User: The target is a DUF2188 domain-containing protein from Hyphomicrobiales: MTDEPELEFSPLGGRVTRDGTSVQVYIYRVAGSDDGWTLEVADPTGMSTEWNEAFTTDRDAYEAFEAALEAEGMMQFFPEPDSTIH

The starting binder is a nanobody: DVQLVESGGGLVQPGGSLRLSCAASGFTDGIKWGGWFRQAPGKEREFIGGIRKILSEEYYAVSVKGRFTISRDNSKNTLYLQMNSLRPEDTAVYYCAAEGATTDGEMGRKIYWGQGTLVTVSS

Predicted starting complex, target first:
């Protein structure tokens, strides 16, 4: 209620464009903590994919994003049409 | 239980303005993402705009950019859609949507929907 922590954002995050498709990469943690870094990737509507693990460094988080991008492509970060109710 | 309750819809003349509200409840840590969609009869549901908790980043569909503004009031867990310069083609049922942590819901990408509020733009 009164305890909203400030977030620290890594400069390694940012907009990533591939084949005309863009996502926004967020890498952040609670400011002043020893907590690991959280990785989120947002689509053009602002909805995001989150990793459930924290990363020791912001570079590790970015490398996890790159690995996912290389393994499965950009489409994994966008909503699938067949998840909608017919 | 998650509830999203829209209000503020109605009949308005072309060129007019209207403000929609969406009161959200049932999220344990507020909303992570909140947004608005609309659906006119016989058409697919269309994304209008969204706002993220992180950095309060705002997102808009091209068809409404510059005319509509999304915002939120974290103290009331409420989303707003300010609609200006309304046109007859803006006539639709407007739905709010939200994503966030709940005690009984899935943690991932589950989107919760309101019941909708009708906006009619007509002379």
């Amino acid at each position: 209620m009164t305890d909203e922590p400030e977030l620290e954002f890594s400069p390694l995050g940012g907009r990533v464009t591939r084949d005309g498709t863009s996502v926004q990469v967020y890498i952040y943690r609670v400011a002043g903590s020893d907590d690991g870094w959280t990785l989120e990737v947002a689509d053009p509507t602002g909805m995001s994919t989150e990793w459930n693990e924290a990363f020791t460094t912001d570079r590790d988080a970015y490398e996890a994003f790159e690995a996912a991008l290389e393994a499965e492509g950009m489409m994994q970060f966008f909503p699938e049409p067949d998840s909608t109710i017919h | 239980d998650v509830q999203l309750v829209e209000s503020g819809g109605g009949l308005v003349q072309p060129g007019g303005s209207l403000r929609l509200s969406c009161a959200a409840s049932g999220f344990t840590d507020g909303i992570k993402w909140g947004g608005w969609f609309r659906q006119a009869p016989g058409k697919e549901r269309e994304f209008i705009g969204g706002i993220r908790k992180i950095l309060s980043e705002e997102y808009y569909a091209v068809s409404v950019k510059g005319r509509f503004t999304i915002s939120r009031d974290n103290s009331k867990n409420t989303l707003y859609l300010q609609m200006n310069s309304l046109r007859p083609e803006d006539t639709a049922v407007y739905y709010c949507a939200a994503e966030g942590a709940t005690t009984d819901g899935e943690m991932g990408r589950k989107i919760y929907w309101g019941q909708g509020t009708l906006v009619t733009v007509s002379s």

Where do they meet?

Expert: The binder covers target strands bearing aromatic F9, Y26 and Y28, acidic E40 and E50, and the G46 to S48 stretch, along with the loop at T45. Numbering runs sequentially along each chain, not by an antibody scheme. All structures and binding effects here are computed, not measured.

User: What does G34M/E99N do?

Expert: This candidate is predicted to bind much more tightly and becomes the best design so far. In CDR3, E99 only grazes target M47 and S48, whereas N99 packs against S48 and hydrogen-bonds to its backbone, where an amide may suit better than an acid. CDR1 position 34 has no steady target contact either way. The pose also shifts, adding CDR3 bonds to target E50 and N52, and either change could be responsible.

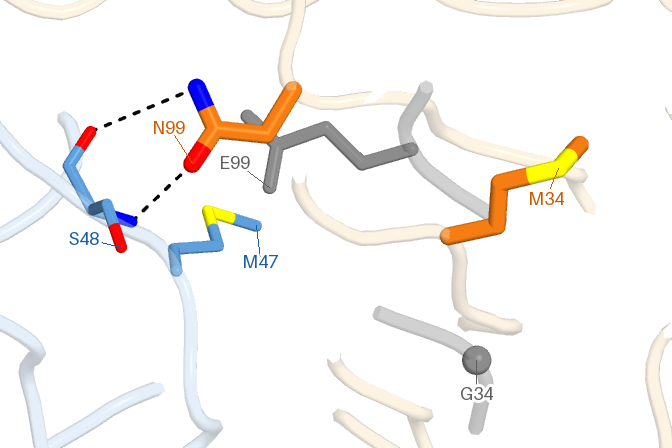
E99N and G34M near target M47 and S48, with old side chains gray, new ones orange and target residues blue. Dashes in these pictures mark polar contacts in a single prediction; a bond that most other predictions lack is treated as absent in the text.

User: And K53N/Y59W, in CDR2?

Expert: It is predicted to bind much more weakly. Position 53 only brushes target E4 before and after. W59 keeps the tyrosine's packing against target T45 and G46 but loses P44, and neighboring binder residues lose packing against target Y26 and F9. The bulkier ring may displace CDR2.

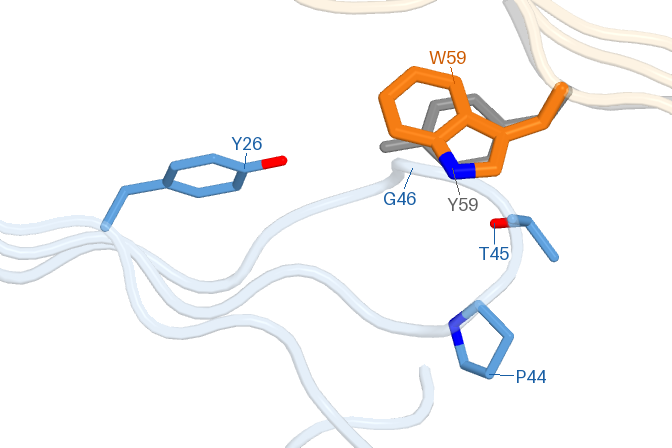
Y59W beside target Y26, P44, T45 and G46.

User: What about E57I, in the same loop?

Expert: Predicted binding is about the same, so E57 stays. Isoleucine gives up the hydrogen bond to target Y26 and hardly reaches it, suggesting that bond contributes little here.

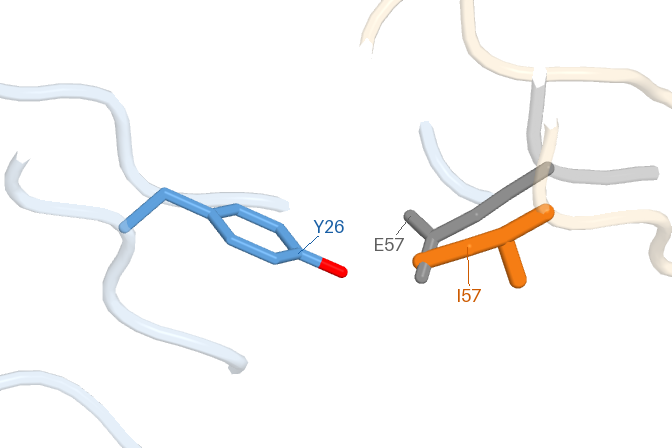
E57I beside target Y26.

User: How does W33S/T102V fare?

Expert: The pair is predicted to bind far more weakly, with no reliable pose. In CDR1, W33 lies against target G46 and M47 and hydrogen-bonds to the T45 backbone, while CDR3's T102 contacts target E50. Serine probably cannot replace the broad ring, though valine may also contribute.

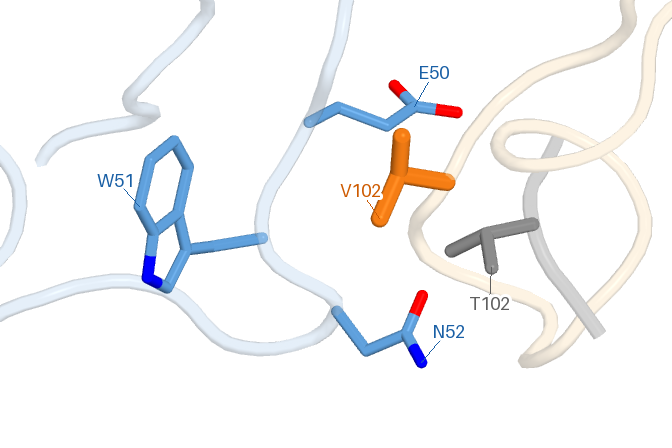
T102V laid onto the earlier design's pose, near target E50, W51 and N52.

User: And Y59N/A101R?

Expert: This one is predicted to bind more tightly, and both changes carry forward. N59 covers less of the target loop than tyrosine but hydrogen-bonds to its T45 backbone. In CDR3, A101 scarcely reaches target E50, while the long, positive R101 forms a salt bridge with it and hydrogen-bonds to target N52. Either change could supply the gain.

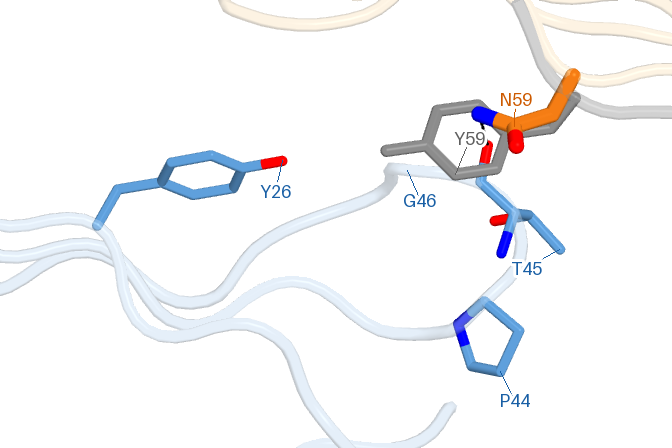
Y59N beside target Y26, P44, T45 and G46.

User: What happens with W33T/D104S?

Expert: It is predicted to bind much more weakly and cannot be placed confidently. Threonine removes the ring that covers target G46 and M47. CDR3's D104 bonds to target N52 through its own backbone, which serine also has, so the missing ring seems the likelier cause.

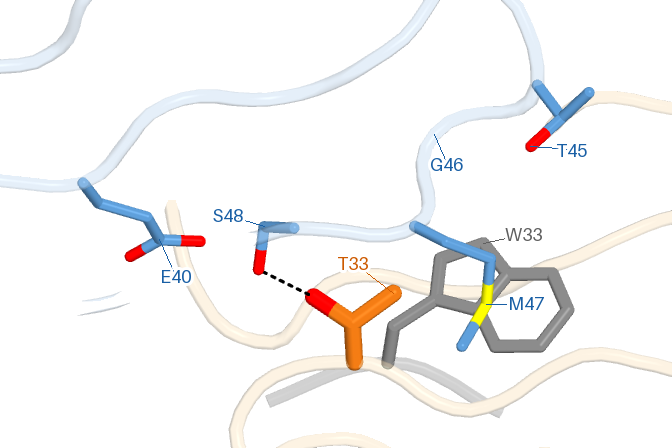
W33T near target E40 and T45 to S48.

User: What about E106N/R109E, in CDR3?

Expert: This candidate is predicted to bind more weakly. N106 keeps the backbone bond with target N52 but loses the contacts with W51. R109's salt bridge to target D43 and bond to the F77 backbone give way to a bond from E109 to target T49. An acid may be unwelcome on this acidic target, but the two effects are not separated.

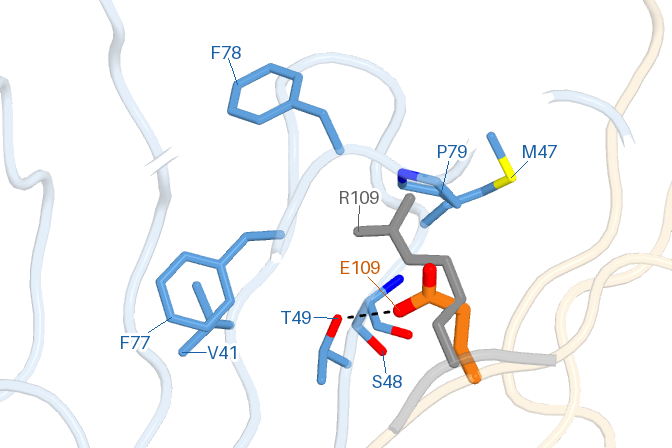
R109E among target M47, S48, T49, F77 and P79.

User: And R109S?

Expert: With serine, the nanobody is predicted to bind more tightly, giving a new best design so far. S109 gives up the salt bridge to target D43, hydrogen-bonds to the S48 backbone and packs against T49 and P79. Binder framework residues F37 and F47 also gain contacts with the target's tail at E80, S83 and T84. A small polar side chain may let the surfaces settle closer.

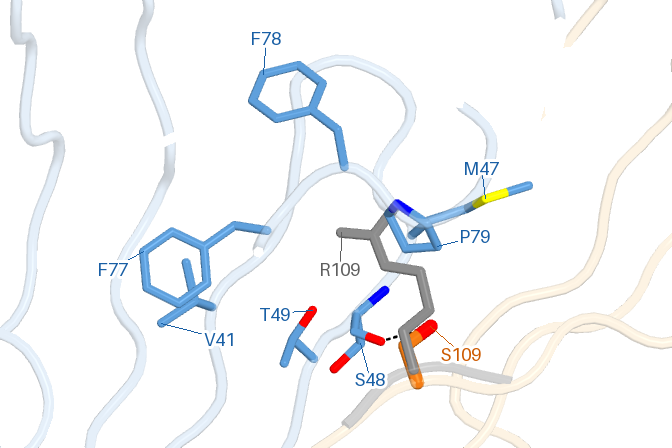
R109S among target M47, S48, T49, F77 and P79.

User: How about W33S/E106G?

Expert: It is predicted to bind far more weakly, and no dependable pose emerges. The changes remove side chains that cover target G46 and M47 and, from CDR3, W51. Glycine may also loosen that loop, so the blame cannot be divided.

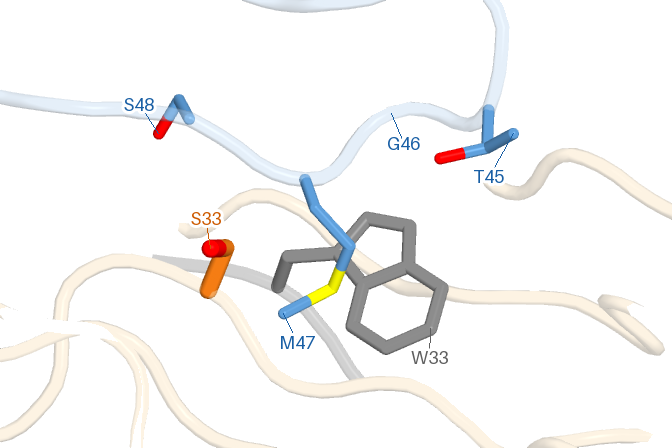
W33S beside target T45, G46, M47 and S48.

User: And W33S/M107Y?

Expert: This pair is also predicted to bind much more weakly. CDR3's M107 rests against target T49, W51 and Q76, where a rigid tyrosine might fit poorly. With W33 gone too and no trustworthy pose, that remains a guess.

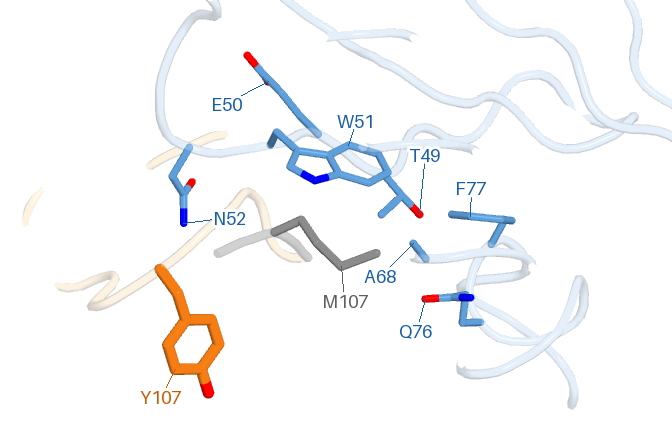
M107Y laid onto the earlier design's pose, near target T49, W51 and Q76.

User: What does N99Q/M107L do in CDR3?

Expert: The result is predicted to bind more weakly. Q99 keeps the bond to the target's S48 backbone but loses packing there, while L107 keeps target T49 and W51 but misses Q76. Both changes preserve the chemistry, so length and shape probably matter at one or both positions.

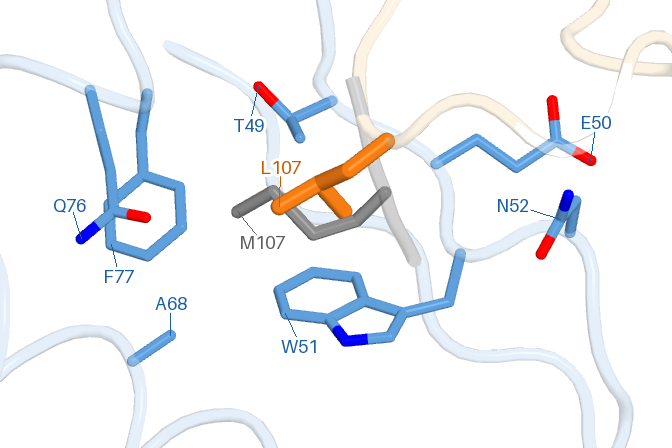
M107L near target T49, W51 and Q76.

User: What about E106Y?

Expert: Binding is predicted to be essentially unchanged, and E106 stays. Tyrosine loses the hydrogen bond to target W51 but retains the packing there and the backbone bond with N52. Those retained contacts may be the ones that count.

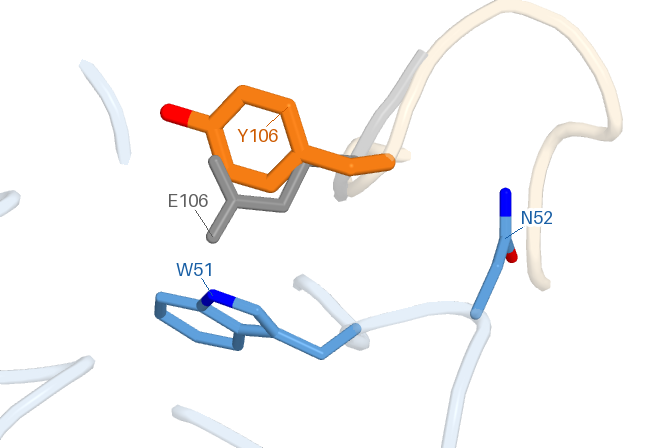
E106Y beside target W51 and N52.

User: And W33Y/G108S?

Expert: This candidate is predicted to bind much more weakly, which the local contacts do not explain. Y33 keeps tryptophan's contacts with target T45, G46 and M47. In CDR3, S108 keeps glycine's backbone bond with target E50 and adds a bond to N52. Elsewhere, binder K32 loses its salt bridge to target E40 and binder F37 leaves the tail, so either change may disturb the wider fit.

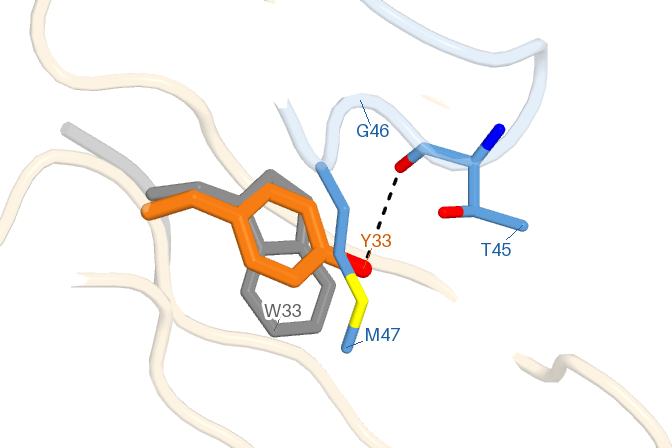
W33Y beside target T45, G46 and M47.

User: How does R52P/R101Y fare?

Expert: It is predicted to bind far more weakly, without a credible pose. CDR2's R52 forms a salt bridge with target E40, bonds to the G46 backbone and packs against Y26 and A42, while binder R101 pairs with target E50. Both charge pairs are removed, and proline may also distort CDR2.

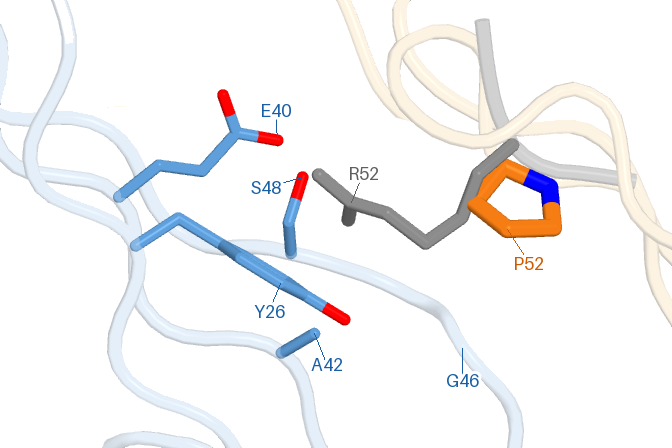
R52P near target Y26, E40, A42 and G46.

User: What about E57M?

Expert: With methionine, the design is predicted to bind more weakly. The hydrogen bond to target Y26 goes, but isoleucine loses that too, without cost, in an earlier background. The difference may lie in accompanying losses, including binder K32's salt bridge to target E40 and framework contacts with target S83 and T84.

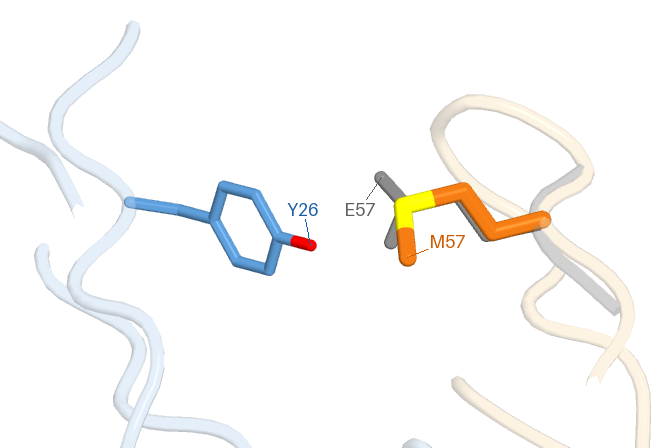
E57M beside target Y26.

User: And W33G?

Expert: This change alone is predicted to make the nanobody bind much more weakly, leaving no reliable pose. Glycine has no side chain to cover target G46 and M47 or reach the T45 backbone. This isolates position 33 and supports the inference that losing its ring hurts the serine and threonine candidates too.

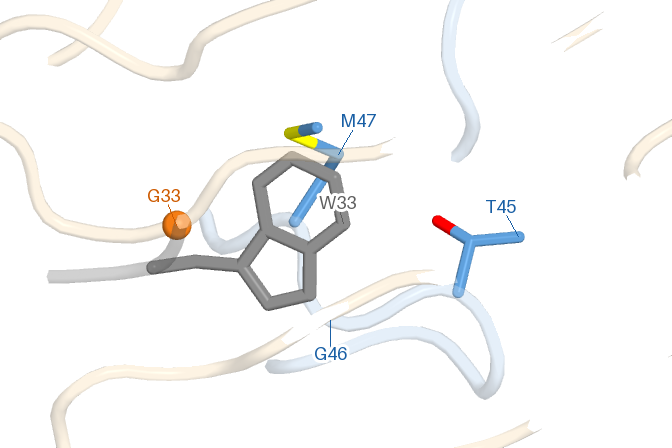
W33G beside target T45, G46 and M47.

User: Which design comes out best overall?

Expert: The one carrying G34M/Y59N/E99N/A101R/R109S is predicted to bind much more tightly than the start, with moderate confidence in its modelled interface.

Its sequence is: DVQLVESGGGLVQPGGSLRLSCAASGFTDGIKWMGWFRQAPGKEREFIGGIRKILSEENYAVSVKGRFTISRDNSKNTLYLQMNSLRPEDTAVYYCAANGRTTDGEMGSKIYWGQGTLVTVSS

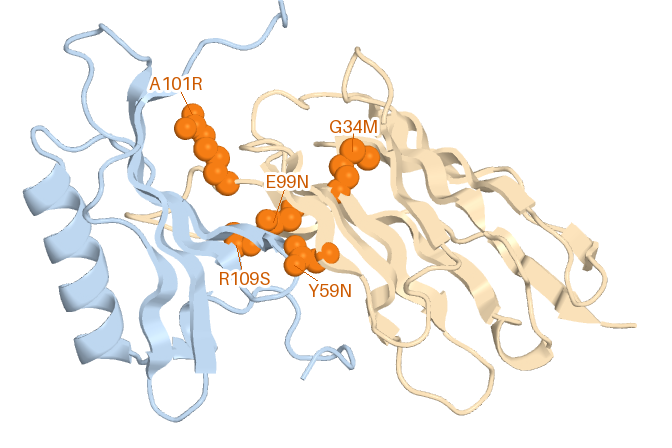
The whole final complex, with the target pale blue, the binder pale orange and side chains that differ from the start as orange spheres.

User: What does this target want from a binder?

Expert: The predictions favor tryptophan at binder position 33, over target G46 and M47, and positive side chains at binder positions 32, 52 and 101, facing target E40 and E50. They favor compact polar residues at binder positions 99 and 109 to bond with the target's S48 backbone. Hydrophobic I54, L55 and M107 on the binder cover the target's aromatic patches around F9 and W51, while the framework meets its tail. Of the retained changes, only R109S is tested alone; M34 with N99, and N59 with R101, are supported as pairs.

The predictions argue against shrinking binder W33 or placing methionine at 57. Less certainly, because the changes come paired, they disfavor proline at 52, tryptophan at 59, an acid at 109, and reshaping the side chains at 99 and 107.